# Antibody Fv variants against a sigma-70 region 4 protein

The target was an RNA polymerase sigma-70 region 4 domain-containing protein from Clostridiaceae.

Target sequence: MENVAPEALEFIKEKIDQIIKDSKDLDKTEEEIIRLRFGLDEEGPIKIRDLSKKFNLRPKEMKKKVDAIEKKIFNKLKRTI

Starting Fv, numbered sequentially along each heavy (HC) and light (LC) chain: VH: QVQLVQSGAEVKKPGSSVKVSCKASGGSLSRYSISWVRQAPGQGLEWMGWIIVIIDYINYAQKFQGRVIITADESSNTAYMELNSLKSEDTAVYYCAKPGVNDDESPLEQLRNGFGIWGQGTMVTVSS VL: DIVLTQTPLSLPVSLGDQASISCRSSQSLLDSNGNNYLHWYLQKPGQSPKLLIYKASNRASGVPDRFSGSGSGTDFTLKISRVEAEDLGVYFCSQVNGNLRVTFGAGTKLELK

This is the structural model for those sequences.
């Protein structure tokens, strides 16, 4: 029996999930958006065009919102390291 | 529209170290990853490792484990590759490269889509 | 590590010829989601590599439709339907595995007869 460690991609998803759970800066909508974007649950990963439809925003607006959320997550990671 | 601009050519003696920089413009390095690939004169491409900045995930090719250090500085939007204990065999062009084809795809899916953007290369010559 | 074997290593052509380059992997590159993580690059003399095809068969943005990729698992092919002067150079296949480790084939030099 081969004992295979989780793929690196799954490890990365777990790290991001923890950062999101530890972040107190995200509201419920922001958390839903970024979880779908990264495919951290059963649904996704979801492209910007599909996120924009789901949340009734233009693709350019959705990208800006996603970028802002990702920046919050990055700042949290910097603080905990 | 992301562009990767690398530091200039270097001439080094055996036993020394080199640190090559790779600055991202037109986008943010910090949400994605940078990979390092080298090419000896007349030879093929050789992957050295990469960093996924947002989660501080670093993965080195086995051949370079222990000699290469890959880092990123978020404030300057710059990635670095340092290669220690240089030998003449390390004479090569060193490239930084970013995975992914476009921003519409999920960032995690982009990691396995091949390198869509490359720096211009940095020639490192190791000679006595 | 996953070894990628390209054939031929040198491919002399005349302009207008059809060209075909093979890449064989020591392990299957097909994941459980149906993706083949095999990519093709062209490197022209004095230039950085340029991504042509990703995930076996998808053309990167701006790549002419005379380039096509095919194959699955361990055997992959890049085809150029009508070689133009700008297509000359060295073609590399590459893979990214599930642990985000990367290897390249040795390259195939497409050159004029």
């Amino acid at each position: 029996m081969e004992n295979v460690a989780p793929e690196a991609l799954e490890f990365i998803k777990e790290k991001i999930d923890q950062i999101i759970k530890d972040s107190k800066d995200l509201d419920k909508t922001e958390e839903e958006i970024i979880r779908l974007r990264f495919g951290l649950d059963e649904e996704g990963p979801i492209k910007i065009r599909d996120l924009s439809k789901k949340f009734n925003l233009r693709p350019k607006e959705m990208k800006k919102k996603v970028d802002a959320i990702e920046k919050k997550i990055f700042n949290k990671l910097k603080r905990t390291i | 529209q992301v562009q990767l601009v690398q530091s200039g050519a270097e001439v080094k003696k055996p036993g020394s170290s080199v640190k090559v920089s790779c600055k991202a413009s037109g986008g943010s390095l910090s949400r994605y990853s940078i990979s390092w690939v080298r090419q000896a004169p007349g030879q093929g491409l050789e992957w050295m490792g990469w960093i996924i900045v947002i989660i501080d995930y670093i993965n080195y090719a086995q051949k370079f484990q222990g000699r290469v250090i890959i880092t990123a500085d978020e404030s300057s939007n710059t990635a670095y590759m340092e290669l220690n204990s240089l030998k003449s065999e390390d004479t090569a062009v060193y490239y930084c490269a970013k995975p992914g084809v476009n921003d519409d795809e999920s960032p995690l899916e982009q990691l396995r889509n091949g390198f869509g953007i490359w720096g211009q290369g940095t020639m490192v010559t190791v000679s006595s | 590590d996953i070894v990628l074997t390209q054939t031929p290593l040198s491919l002399p052509v005349s302009l207008g010829d059809q060209a075909s380059i093979s890449c064989r992997s020591s392990q299957s590159l097909l994941d459980s989601n149906g993706n083949n993580y095999l990519h093709w690059y062209l490197q022209k003399p004095g230039q950085s590599p340029k991504l042509l095809i990703y995930k076996a068969s998808n053309r990167a943005s701006g790549v002419p439709d005379r380039f096509s990729g095919s194959g699955s698992g361990t055997d992959f092919t890049l085809k150029i339907s009508r070689v133009e002067a700008e297509d000359l150079g060295v073609y590399f296949c590459s893979q990214v595995n599930g642990n985000l480790r990367v290897t390249f084939g040795a390259g195939t030099k497409l050159e004029l007869k």

All structures were predicted, and every binding outcome was computed from them rather than measured.

## HC Y57 to L, D103 to E

After replacement of Y with L at HC position 57 (CDR-H2) and D with E at 103 (CDR-H3), the predicted interface was about as stable as before. HC L57 kept target I12 but lost the ring's contact with F11. HC E103, like the shorter acid, touched target K63 and hydrogen-bonded to R37 through its backbone. The starting Fv remained the working design.

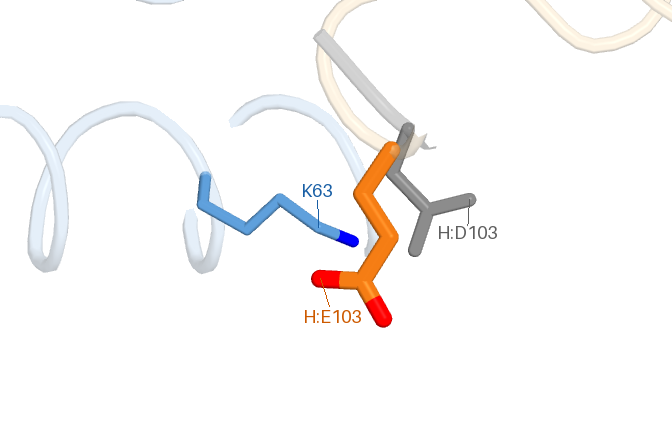
HC D to E at position 103 beside target K63, with the old side chain gray, the new one orange and target residues blue. The close-ups each come from a single predicted structure, whose polar contacts are dashed; the text goes by what most predictions agree on, which may be fewer bonds.

## LC G98 to R

Owing to G to R at LC position 98 (CDR-L3), the modelled complex strengthened. Glycine had offered only a backbone hydrogen bond to target A8. Arginine bonded to the L9 backbone instead, packed against E7 and L9, and formed a salt bridge with E7. A long, positive side chain apparently suited this acidic stretch, and the variant became the working design.

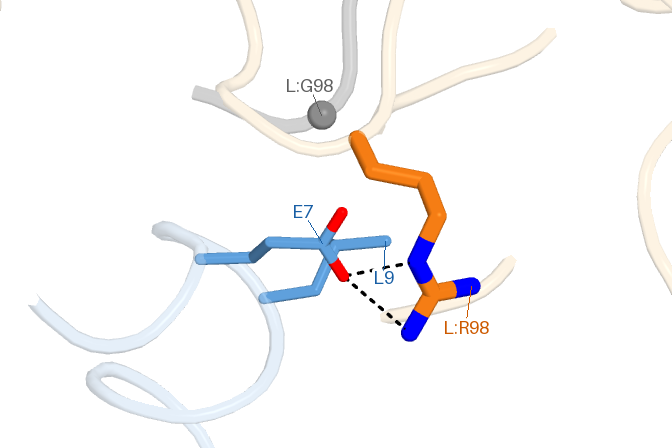
LC G to R at position 98, with target E7 and L9.

## HC D103 to E

Grafting D to E at HC position 103 onto the working design left its predicted grip unchanged. Both residues bonded to target R37 through the backbone, which needs no particular side-chain length. The replacement was not kept.

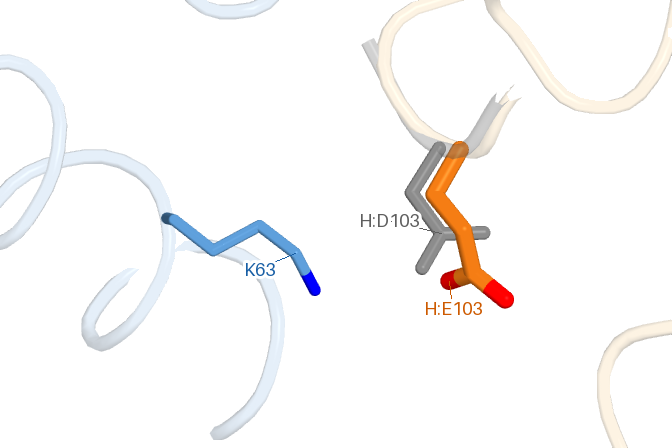
HC D to E at position 103, with target K63.

## HC I54 to P, G100 to P, D103 to E

For HC I to P at position 54 (CDR-H2), with G to P at 100 and D to E at 103 (CDR-H3), the model expected binding to rise. HC P54 kept target F74 but gave up F38, E103 traded its bond to R37 for packing against K63, and position 100 still made no steady contact.

The Fv shifted. HC I55 reached target F74 and L77, and framework residue HC E74 paired with target K78, while some CDR-H2 contacts with F11, I12 and K15 disappeared. The prolines may have stiffened the loops, but neither was tested alone. All three replacements entered the working design.

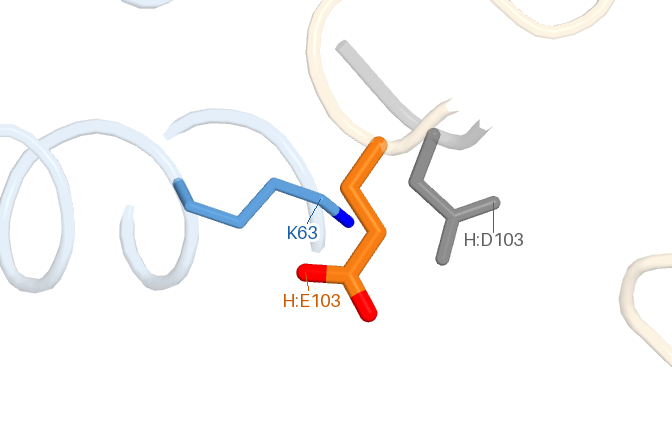
HC D to E at position 103, with target K63.

## HC P54 to L, E105 to R; LC R98 to G

The predicted annotation for HC P to L at position 54, HC E to R at 105 (CDR-H3) and LC R to G at 98 was strongly affinity-reducing. HC L54 added contact with target F38, but R105 put a positive charge beside target K47, where glutamate had formed a salt bridge. LC G98 lost the bridges to target E7 and E10 and the backbone bond to L9, and the pose moved. Both charge changes probably contributed, and the variant was dropped.

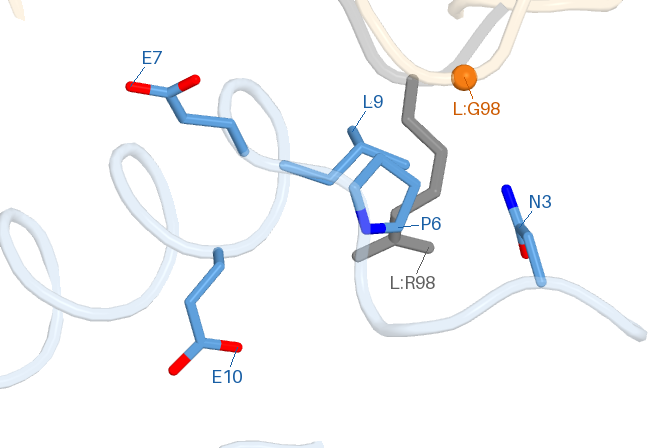
LC R to G at position 98, with target N3, P6, E7, L9 and E10.

## HC D104 to W, L108 to G; LC N99 to F

After HC D to W at position 104, HC L to G at 108 (both CDR-H3) and LC N to F at 99 (CDR-L3), the predicted interface was far less stable. No reliable binding arrangement emerged, so new contacts could not be read.

HC D104 had paired with target R49 and hydrogen-bonded to the I48 and R49 backbone, an acid's role that tryptophan cannot fill. HC L108 had rested against target K13 and F38, and LC N99 had bonded to the target A8 backbone. Any of these losses could have mattered. The working design stood.

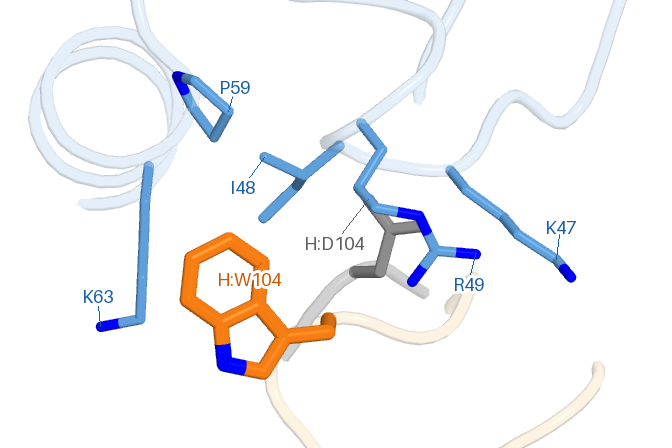
HC D to W at position 104, with target K47, I48, R49, P59 and K63.

## HC S106 to R

Owing to S to R at HC position 106 (CDR-H3), the modelled complex weakened. Serine had fitted against target R37 and F38, whereas arginine reached toward G39 and I46. Nearby HC D104 lost its hydrogen bonds to target R37 and I48, suggesting that the bulkier residue displaced the loop. Serine was retained.

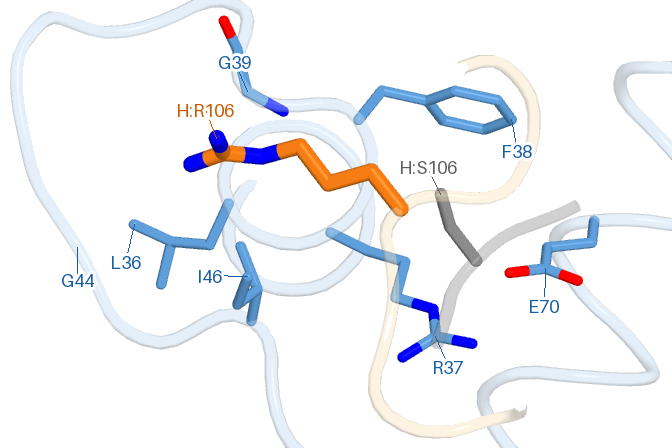
HC S to R at position 106, with target L36, R37, F38, G39, G44, I46 and E70.

## HC D104 to P, L108 to Y, R112 to K

Grafting D to P at position 104, L to Y at 108 and R to K at 112, all in CDR-H3, onto the working design greatly loosened its predicted grip. The model could not place the Fv with confidence. Proline removed the acid facing target R49 and the backbone NH, while tyrosine may have been too large beside target K13 and F38. HC R112 had only grazed target L9, making it a less likely cause. None was kept.

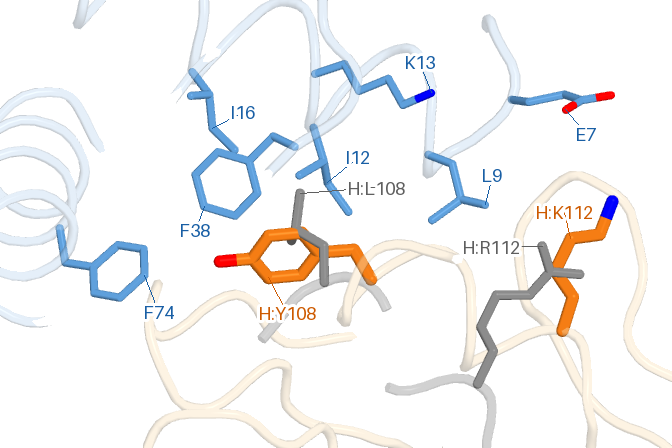
HC L to Y at position 108 and R to K at 112, with target E7, L9, I12, K13, I16, F38 and F74.

## HC R31 to D; LC N97 to D, R98 to G

For HC R to D at position 31 (CDR-H1), with LC N to D at 97 and R to G at 98 (CDR-L3), the model expected binding to fall sharply. HC R31 had bridged to target D67, despite lying near the positive K63; aspartate made no steady contact. Neither did LC position 97, before or after. LC G98 again lost the bridges to target E7 and E10, and the shifted Fv lost HC contacts with F74, L77 and K78. Making the binder more negative near acidic target patches was a likely cause, and the variant was set aside.

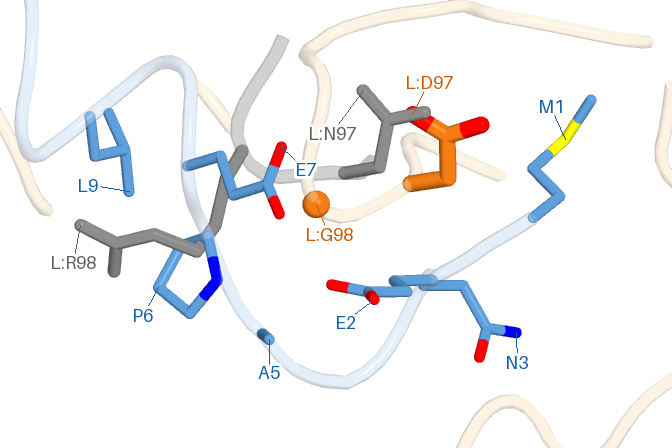
LC R to G at position 98 and N to D at 97, with target M1, E2, N3, A5, P6, E7 and L9.

## HC L29 to I

The predicted annotation for L to I at HC position 29 (CDR-H1) was affinity-neutral. Neither of these similar hydrophobic residues touched the target consistently, and leucine stayed.

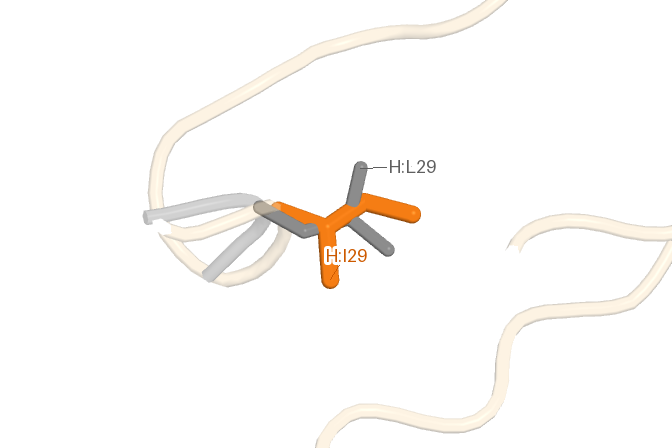
HC L to I at position 29, with no target residue close enough to draw.

## HC S106 to A, R112 to F; LC N99 to S

After HC S to A at position 106, HC R to F at 112 and LC N to S at 99, the predicted interface was less stable. HC A106 touched target P45 instead of R37 and F38, and LC S99 lost asparagine's contacts with target E7 and A8. HC F112 gained packing on target L9, but the Fv shifted and again lost HC contacts with F74, L77 and K78. No single cause was isolated, and the working design was unchanged.

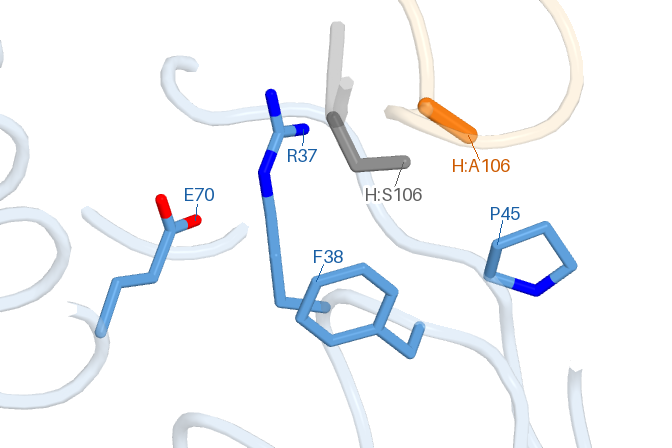
HC S to A at position 106, with target R37, F38, P45 and E70.

## HC D56 to Q; LC L100 to I

Owing to HC D to Q at position 56 (CDR-H2) and LC L to I at 100 (CDR-L3), the modelled complex strengthened. HC Q56 lay against target K78, as aspartate had, while LC I100 reached target L9 as well as A8. HC Y57, L108 and R112 gained contacts with target I81, I12 and L9, respectively. Closer nonpolar packing may explain the gain, though neither replacement was tested alone. Both joined the working design.

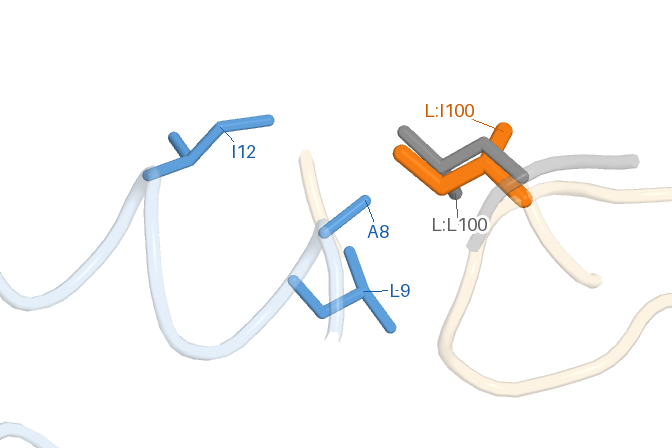
LC L to I at position 100, with target A8, L9 and I12.

## HC S106 to R; LC I100 to L

Grafting HC S to R at position 106 and LC I to L at 100 onto the working design loosened its predicted grip. LC L100 kept target A8 and L9. HC R106 left target R37 for G39 and I46 while keeping F38, and HC D104 again lost backbone bonds to target R37 and I48. This pointed toward the arginine, and neither replacement was kept.

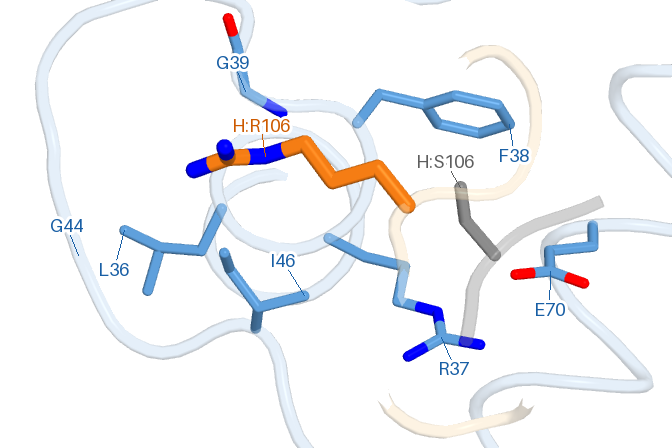
HC S to R at position 106, with target L36, R37, F38, G39, G44, I46 and E70.

## HC S106 to R

For S to R at HC position 106 alone, the model expected binding to fall. Arginine again touched target F38, G39 and I46, and HC D104 lost the same backbone bonds. New contacts from HC E103 and P107 to target R37 evidently did not compensate. Serine stayed.

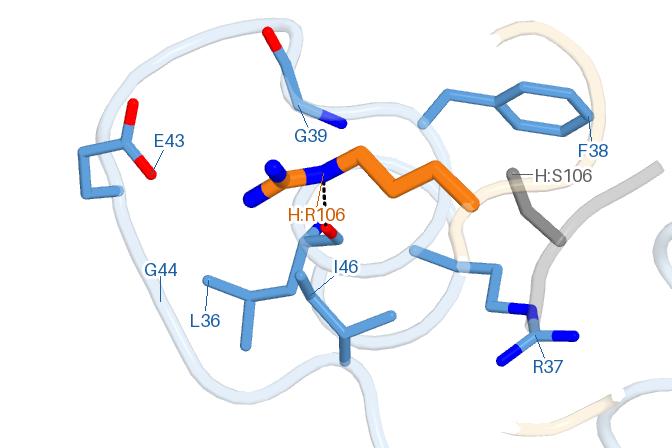
HC S to R at position 106, with target L36, R37, F38, G39, E43, G44 and I46.

## HC I58 to T, N102 to T; LC V102 to T

The predicted annotation for I to T at HC position 58 (CDR-H2), N to T at HC 102 (CDR-H3) and V to T at LC 102 (CDR-L3) was affinity-neutral. None of these positions contacted the target steadily, before or after. HC D104 lost side-chain bonds to the target I48 and R49 backbone without apparent cost, so not all its bonds seemed essential. The variant was not adopted.

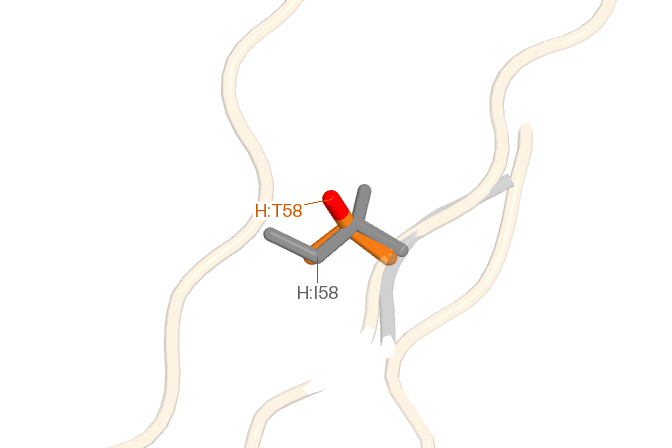
HC I to T at position 58, with no target residue close enough to draw.

## Final design

The best design carried HC P54, Q56, P100 and E103 with LC R98 and I100. It was predicted to bind far better than the starting Fv, with moderate confidence in the interface.

Final sequence: VH: QVQLVQSGAEVKKPGSSVKVSCKASGGSLSRYSISWVRQAPGQGLEWMGWIIVPIQYINYAQKFQGRVIITADESSNTAYMELNSLKSEDTAVYYCAKPPVNEDESPLEQLRNGFGIWGQGTMVTVSS VL: DIVLTQTPLSLPVSLGDQASISCRSSQSLLDSNGNNYLHWYLQKPGQSPKLLIYKASNRASGVPDRFSGSGSGTDFTLKISRVEAEDLGVYFCSQVNRNIRVTFGAGTKLELK

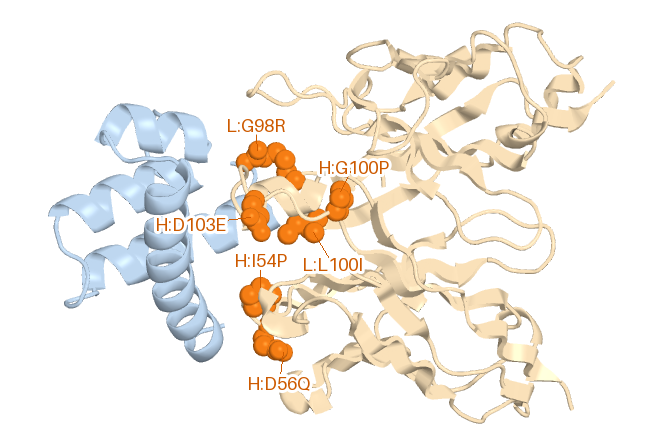
The final complex, with the target pale blue, the binder pale orange and side chains that differ from the start as orange spheres.

## What the predictions favored

The clearest single gain came from a long, positive side chain at LC 98, facing target E7 and E10. Beside it, LC N99 supplied a hydrogen bond to target A8, and aliphatic LC I100 covered A8 and L9.

In CDR-H3, the predictions favored acids at HC 104 and 105, near target K47 and R49, small serine at 106 against R37 and F38, and leucine at 108 against I12, K13 and F38. Only position 106 among these was tested alone, and either acid served at 103. Nonpolar HC P54, I55 and Y57 covered target F11, I12, F74, L77 and I81, with framework HC E74 paired to target K78.

The predictions argued against arginine at HC 106 and glycine at LC 98. Less directly, they disfavored removing the acid at HC 104, markedly resizing HC 108, or placing a positive charge at HC 105 or a negative one at HC 31.